A tyrosine on a helix of the target, a DUF4286 domain-containing protein from Chitinophagaceae, was the landmark of this site. Around it lay several aspartates and a neighbouring helix with small side chains, ending in a glycine-containing loop. The binder was a nanobody of 126 residues.

Target sequence: MLIYNVTTKIEASLAQQWLLWMQTEHIPAVMATGCFTDYKMVRLLDLDESEGPTYATQYTAAERGDYEDYLQRYAVDLRDAAFKRWGNSFISFRSLMEVIA

Starting nanobody: QVQLVESGGGLVQAGGSLRLSCAASGRTSGIEAMGWFRQAPGKEREIVGAINFIRGRAYYADSVRGRVTISRDYAQNTVYLQMNSLKPEDTAVYYCAAIELTRSSTSSGTTIQNYWGQGTQVTVSS

The two are predicted to dock like this:
């Protein structure tokens, strides 16, 4: 079982709009791909927020094949849609994690 | 375009069940998923669940997991939301949505298009 983690820093003035967009549009679109079984979104605390708050959105994939399908069929399109909407207002870092416990 | 028509909403007592229907018509060939959202008074619209047509996998929000099931009638282009063990906090307007994941032919990137139904009221009395 894998977690696809997307850590995003977003400009403070846009964070509320971005959170609404994430919950009403982007996360639903990612989940609608069928590649992930669940998600969790959290705010990272105790960080330098001078350039905006940081959030992590974590998608659970049942198998590596599900994650690889997401990368091949959907990831570029969904990343491009996010960049088209928000441009330089956010920076994202991605990591793939294995669930140990 | 795609047209979504919802039905099955109404008033029900707590502990009861309802089945919502969403029929899709028009240019449906590009739709990869359909789902249900809800909006309670004074709250933001939230996903209830979605089903992917290619992979066959359904997703359910934690607030309804174990109490709802999404199913599809391929012959009728219809998606159902079966809701059981209803609670007063399930009271909301329920919207059907269709998600079309399309790639732009330009170099500017990908467009995600969502189609929405009109909404159907579900009211759960205590």
């Amino acid at each position: 079982m894998l977690i696809y983690n997307v850590t995003t820093k977003i400009e403070a003035s846009l964070a509320q709009q971005w959170l609404l967009w994430m919950q009403t549009e982007h996360i639903p679109a990612v989940m609608a791909t069928g590649c992930f079984t669940d998600y969790k979104m959290v705010r990272l605390l105790d960080l330098d927020e001078s350039e905006g708050p940081t959030y992590a959105t974590q998608y659970t994939a049942a198998e590596r094949g599900d994650y690889e399908d997401y990368l091949q069929r959907y990831a570029v399109d969904l990343r491009d849609a996010a960049f088209k909407r928000w441009g330089n207002s956010f920076i994202s870092f991605r990591s793939l994690m294995e669930v140990i416990a | 375009q795609v047209q979504l028509v919802e039905s099955g909403g109404g008033l029900v007592q707590a502990g009861g069940s309802l089945r919502l229907s969403c029929a899709a018509s028009g240019r449906t060939s590009g739709i990869e998923a359909m789902g249900w959202f809800r909006q309670a008074p004074g709250k933001e619209r939230e996903i209830v669940g979605a089903i992917n047509f290619i992979r066959g996998r359904a997703y359910y929000a934690d607030s309804v997991r174990g109490r709802v099931t999404i199913s599809r009638d391929y012959a009728q282009n219809t998606v159902y939301l079966q809701m059981n063990s209803l609670k007063p906090e399930d009271t909301a307007v329920y919207y059907c949505a269709a998600i079309e994941l399309t790639r732009s032919s330009t170099s500017s990137g990908t467009t995600i298009q969502n189609y929405w139904g009109q909404g159907t009221q579900v009211t759960v009395s205590s």

All structures were computed, and each effect came from comparing predicted interfaces, with nothing measured. Numbering ran sequentially along each chain, without an antibody scheme. Each round mutated the reference, meaning the best binder so far.

Round 1 changed Y to L at position 59, in CDR2, where the tyrosine lay against target M31, D38 and Y39. Carrying this mutation, the binder was predicted to bind far worse than the reference. It could not be placed reliably, perhaps because leucine covered too little of the patch beneath the ring.

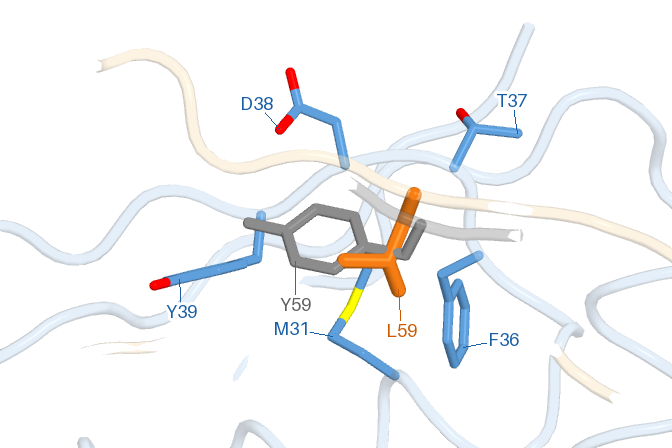
Y to L at position 59, with the old side chain in gray, the new one in orange and target M31, F36, T37, D38 and Y39 in blue. Dashes in these pictures mark polar contacts in a single prediction; a bond that most other predictions lack is treated as absent in the text.

Round 2 changed Y to I at position 59, replacing the same ring over target M31, D38 and Y39. Following this mutation, the target was expected to be bound far more weakly. Again no dependable pose emerged, suggesting that hydrophobic character alone could not substitute for tyrosine.

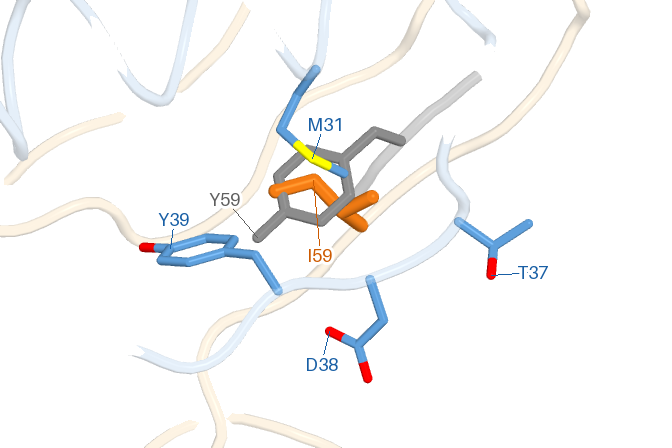
Y to I at position 59, beside target M31, T37, D38 and Y39.

Round 3 changed E to I at position 32, in CDR1, where the glutamate hydrogen-bonded to target Y74. If the binder took this mutation, its complex was predicted to form less readily. The pose was uncertain, but isoleucine cannot accept a hydrogen bond, which plausibly explained the loss.

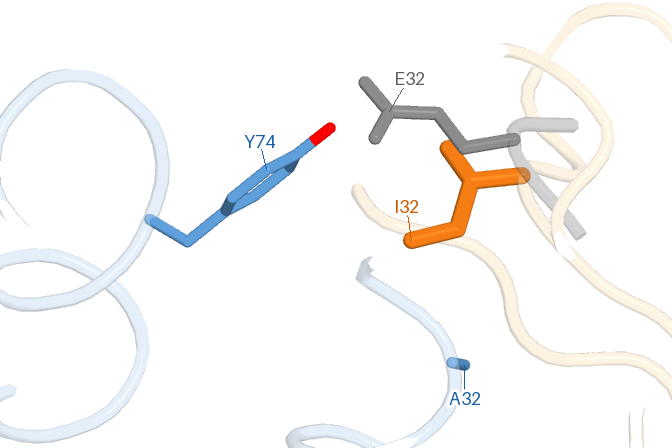
E to I at binder position 32, beside target A32 and Y74.

Round 4 changed L to Y at position 101, in CDR3, where the leucine rested on target Y74. Under this mutation, predicted affinity moved sharply upward, and the variant became the reference. The new tyrosine kept that contact, lay against target A29, A32 and T33, and hydrogen-bonded to the backbone of A29 and T33. Binder I99 also reached target A29, while binder N52 left target G34. The ring probably bridged the two helices, with its hydroxyl anchored on backbone that small side chains left accessible.

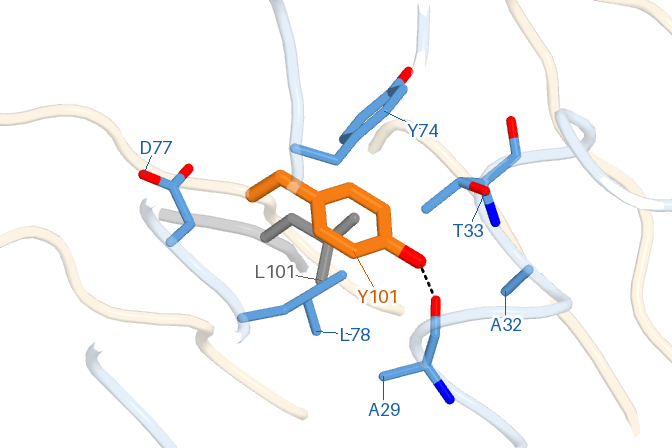
L to Y at position 101, among target A29, A32, T33 and Y74.

Round 5 combined R to I at position 55, G to D at 109 and T to S at 110. In CDR2, R55 had hydrogen-bonded to the backbone of target G34, touched G34 and C35, and formed salt bridges with D66 and D69. The two CDR3 residues only grazed target K84. Against the target, this variant was predicted to perform far worse, and it had no reliable pose. Losing the arginine's charge pairs was the likeliest cause, though it was not tested alone.

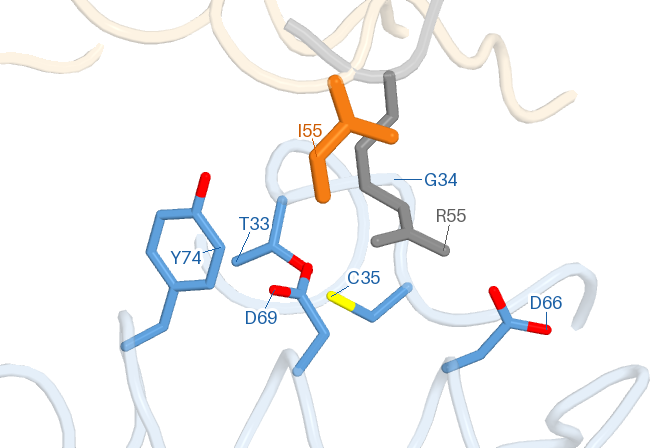
R to I at position 55, near target G34, C35, D66 and D69.

Round 6 changed A to F at position 50, a CDR2 residue resting on target A32. Carrying it, the binder was modelled to bind much like the reference, so alanine stayed. The phenylalanine met the same target residue, apparently finding room but no new partner.

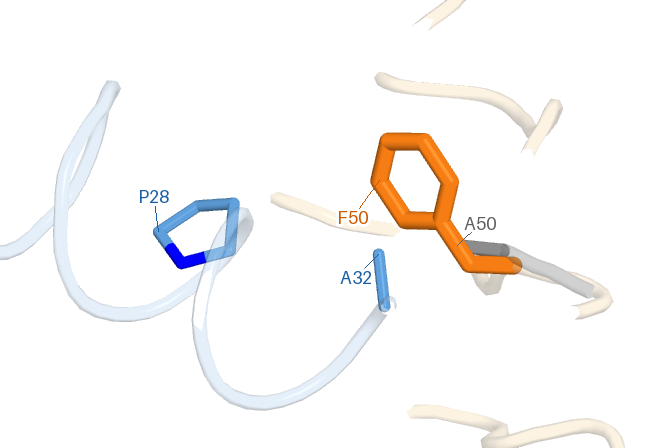
A to F at position 50, beside target P28 and A32.

Round 7 combined Y to R at position 59, G to D at 109 and I to Y at 112. Binder Y59 had contacted target M31 and Y39, while in CDR3 G109 skimmed target K84 and I112 leaned on target L78. Following these mutations, the target was expected to be bound far worse. R59 touched target G34 and paired with D66, D109 held no steady contact, and Y112 lay on target A29, L78 and A81. Binder E44 also lost target L20. The new contacts may have failed to offset leaving the M31 patch, consistent with the earlier losses at position 59.

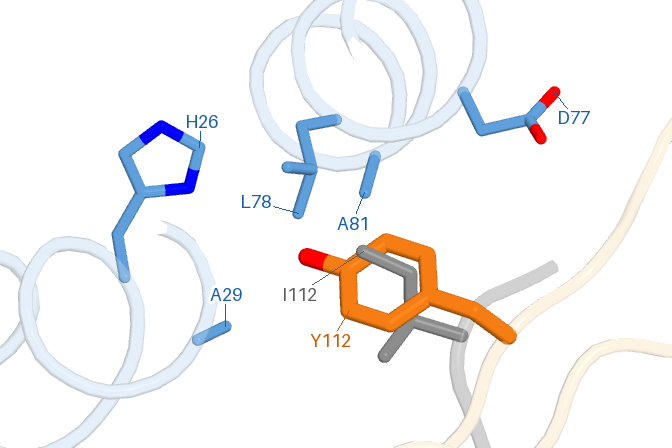
I to Y at position 112, near target A29, L78 and A81.

Round 8 changed A to L at position 33, in CDR1, where the alanine sat against target A32. With this mutation, the complex was predicted to form far less readily. No trustworthy pose resulted, and the larger side chain may have crowded a close approach between the proteins.

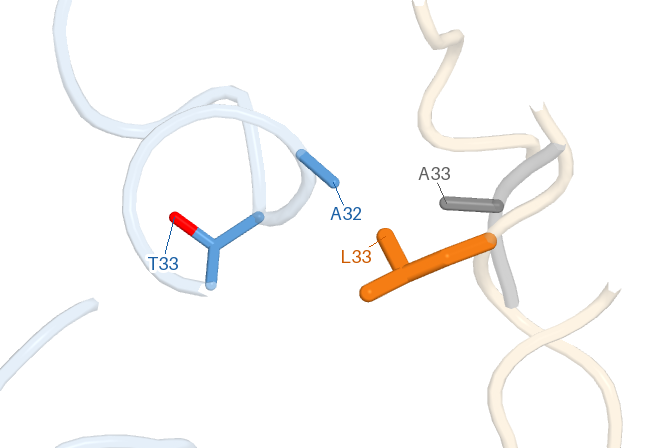
A to L at binder position 33, beside target A32 and T33.

Round 9 paired G to D at position 109 with T to Q at 110, where both old residues just brushed target K84. Under these mutations, computed affinity hardly moved, and neither was kept. Both replacements remained marginal to K84, although binder Y101 gained contact with target L78. This edge of CDR3 seemed tolerant, making D109 an unlikely main cause of the losses in rounds 5 and 7.

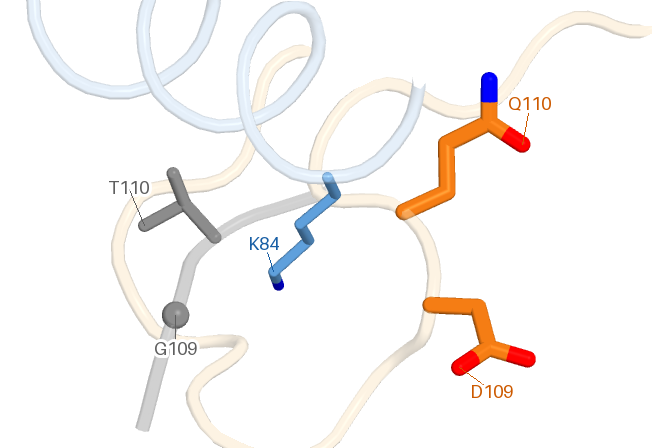
G to D at position 109 and T to Q at 110 near target K84, with the old binder laid onto the new pose.

Round 10 made three CDR3 mutations: T to I at position 102, T to D at 110 and T to G at 111. The first threonine had lightly touched target D77, and the others target K84. Against the target, the variant was predicted to perform better, and it became the reference. D110 formed a salt bridge with target K84, while I102 and G111 made only glancing contacts. Binder S104 gained hydrogen bonds to target D77 and D80, though binder I99 and I112 lost some packing. The charge pair and a loop reshaped by glycine could both have helped, but their shares were not separable.

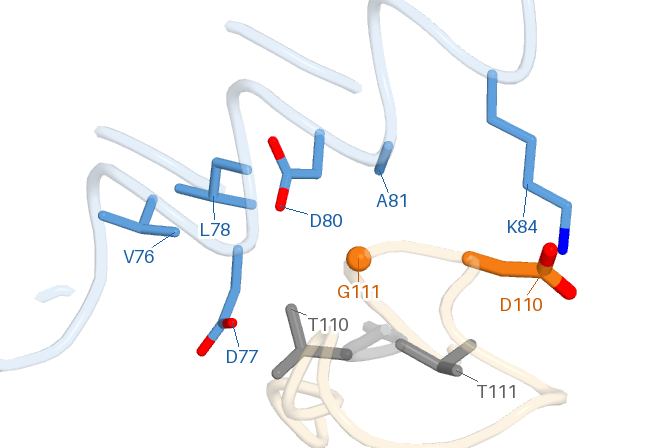
T to D at position 110 and T to G at 111, near target D77, D80, A81 and K84.

Round 11 changed R to I at position 103. This CDR3 arginine had formed a salt bridge with target D77 and hydrogen-bonded to the backbone of target R73, despite that residue's like charge. Carrying isoleucine, the binder was predicted to bind worse. I103 scarcely reached D77, and binder S104 lost its bonds to target D77 and D80, so the arginine probably helped position its neighbour too.

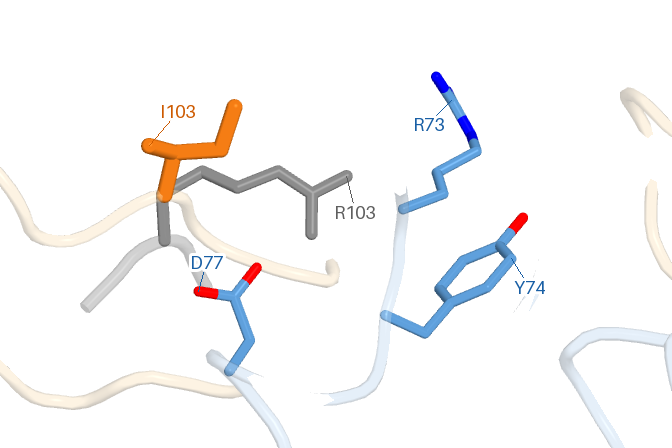
R to I at position 103, beside target R73, Y74 and D77.

Round 12 changed Y to K at position 101, where the tyrosine bonded to the backbone of target A29 and T33 and contacted Y74. Following this mutation, the target was expected to be bound far more weakly. The pose shifted, and the lysine bonded to the backbone of target R73 and paired with D77, while binder R103 and S104 lost bonds to that aspartate. It seemed to have abandoned the anchor and competed for an acid already engaged.

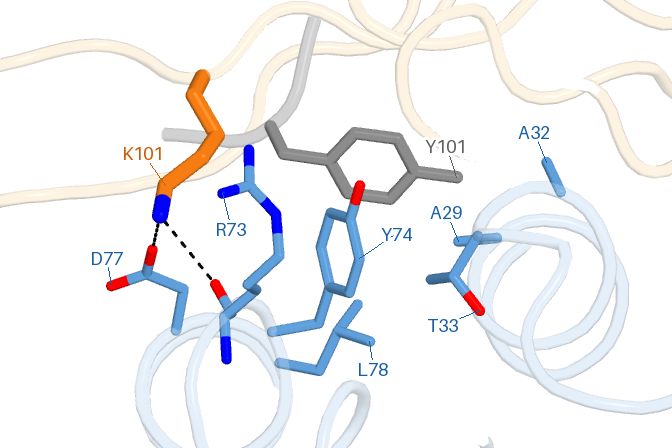
Y to K at position 101, among target A29, T33, R73, Y74 and D77.

Round 13 changed Y to F at position 101, removing the hydroxyl that reached the backbone of target A29 and T33. If the binder underwent this mutation, its complex was predicted to form less readily. The ring lay on target T33, Y74 and L78 without those hydrogen bonds, and binder S104 lost its hold on target D77. The drop was milder than with lysine, suggesting that ring and hydroxyl each contributed.

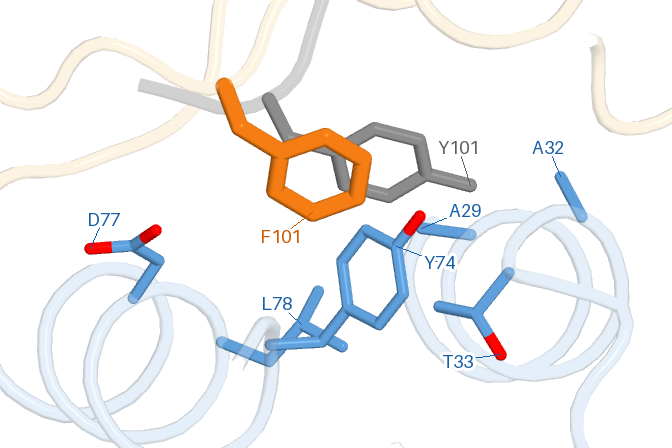
Y to F at position 101, among target A29, T33, Y74 and L78.

Round 14 paired A to R at position 33 with R to H at 57. The alanine had touched target A32, and the CDR2 arginine had formed a salt bridge with target D66. Under these mutations, predicted affinity fell steeply, and the binder's placement was unresolved. Crowding at 33 would fit round 8, though a mostly neutral histidine may also have forfeited the salt bridge.

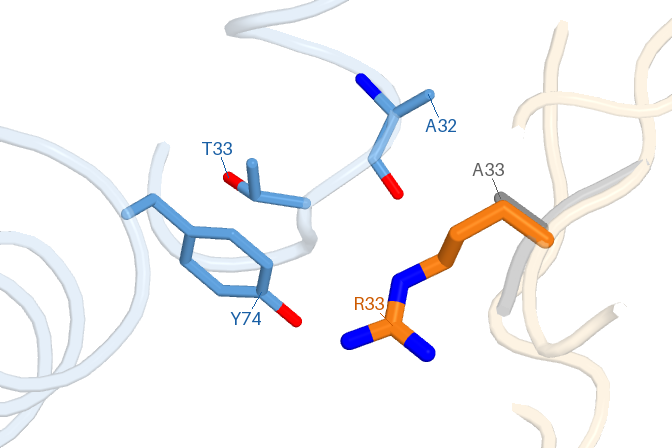
A to R at binder position 33 near target A32, T33 and Y74, with the variant laid onto the earlier design's pose.

Round 15 combined Y to S at position 59, R to L at 103 and G to L at 111. The tyrosine had covered target M31 and T37, the arginine had engaged target R73 and D77, and the glycine had skirted target D77, L78 and A81. Against the target, the variant was computed to perform far worse, with no credible pose. Replacing Y59 or R103 had already proved costly, so the effect of L111 could not be read.

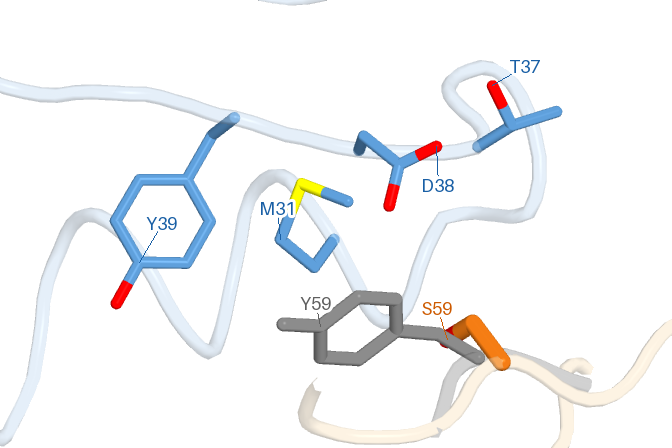
Y to S at position 59 near target M31, T37, D38 and Y39, with the variant laid onto the earlier design's pose.

Round 16 paired I to V at position 112 with N to F at 114, both in CDR3. The isoleucine had rested on target E25 and A29, and the asparagine only just reached E25. Carrying both mutations, the binder was predicted to bind better and became the reference. V112 kept target A29, and F114 lay across E25 and A29. The ring may have covered this helix more fully while valine made room, but neither was tested alone.

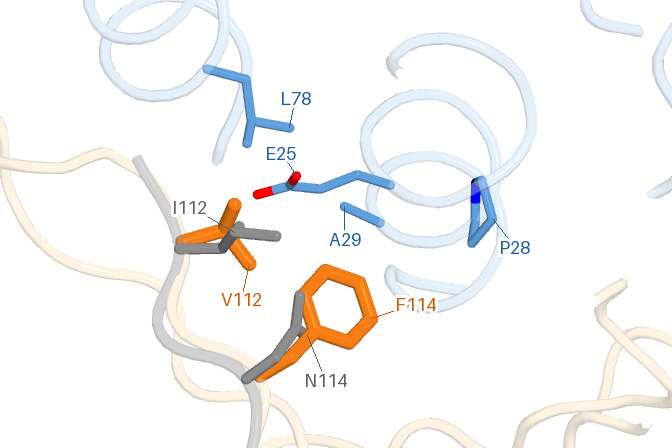
I to V at position 112 and N to F at 114, near target E25, P28, A29 and L78.

Round 17 combined A to L at position 33, Y to R at 101 and S to T at 104. The alanine had touched target A32, the tyrosine had spanned target A29, T33 and Y74, and the serine had bonded to target D77 and D80. Following these mutations, the target was expected to be bound far worse. L33 met target A32 and T33, R101 turned to target R73, Y74 and D77, and T104 kept no stable contact. Arginine echoed the lysine of round 12, though all three mutations could have contributed.

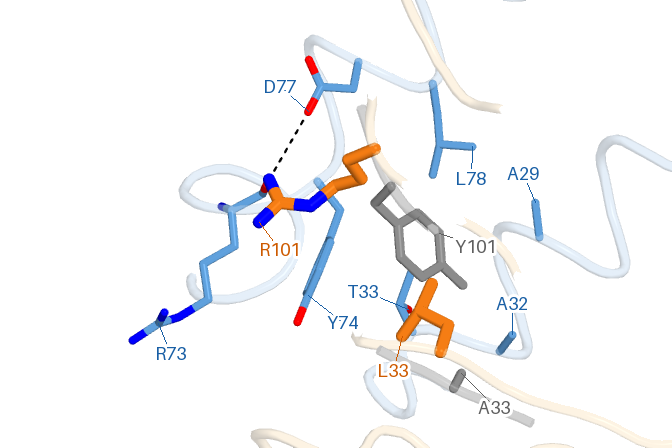
Y to R at position 101 and A to L at 33, among target A29, A32, T33, R73, Y74 and D77.

The best design was that of round 16, with a confidently modelled interface and predicted binding far better than the start. It carried L to Y at position 101, T to I at 102, T to D at 110, T to G at 111, I to V at 112 and N to F at 114.

Final nanobody: QVQLVESGGGLVQAGGSLRLSCAASGRTSGIEAMGWFRQAPGKEREIVGAINFIRGRAYYADSVRGRVTISRDYAQNTVYLQMNSLKPEDTAVYYCAAIEYIRSSTSSGDGVQFYWGQGTQVTVSS

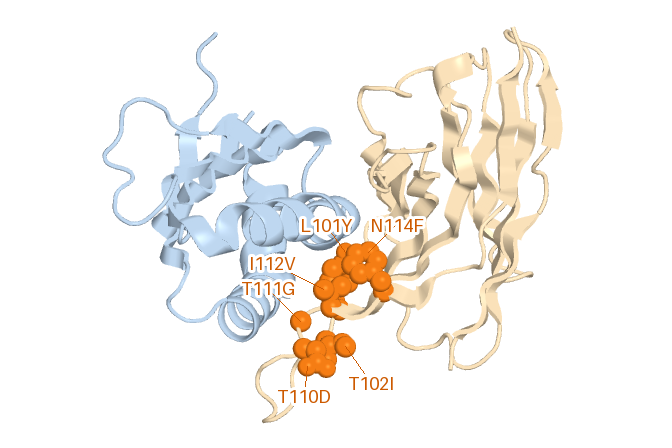
The final complex, with the target in pale blue, the binder in pale orange and side chains that differ from the start as orange spheres.

The predictions favored tyrosine at binder position 101, with its ring on target Y74 and its hydroxyl at the backbone of A29 and T33, and another tyrosine at 59 over target M31 and Y39. They favored a small alanine at binder 33 and glutamate at binder 32 to bond with target Y74. The target's acids appeared best served by arginines at 55 and 57 near D66 and D69, and serine at 104 near D77 and D80, although these were only replaced in combinations. Arginine at 103 was preferred to isoleucine. Aspartate at 110 with glycine at 111, and valine at 112 with phenylalanine at 114, earned support only within groups, and the salt bridges of R103 and D110 were not evident in the final model. The predictions argued against bulk at binder 33, non-aromatic residues at 59, positive charge at 101, and hydrophobic replacements for the charged residues that bonded to the target.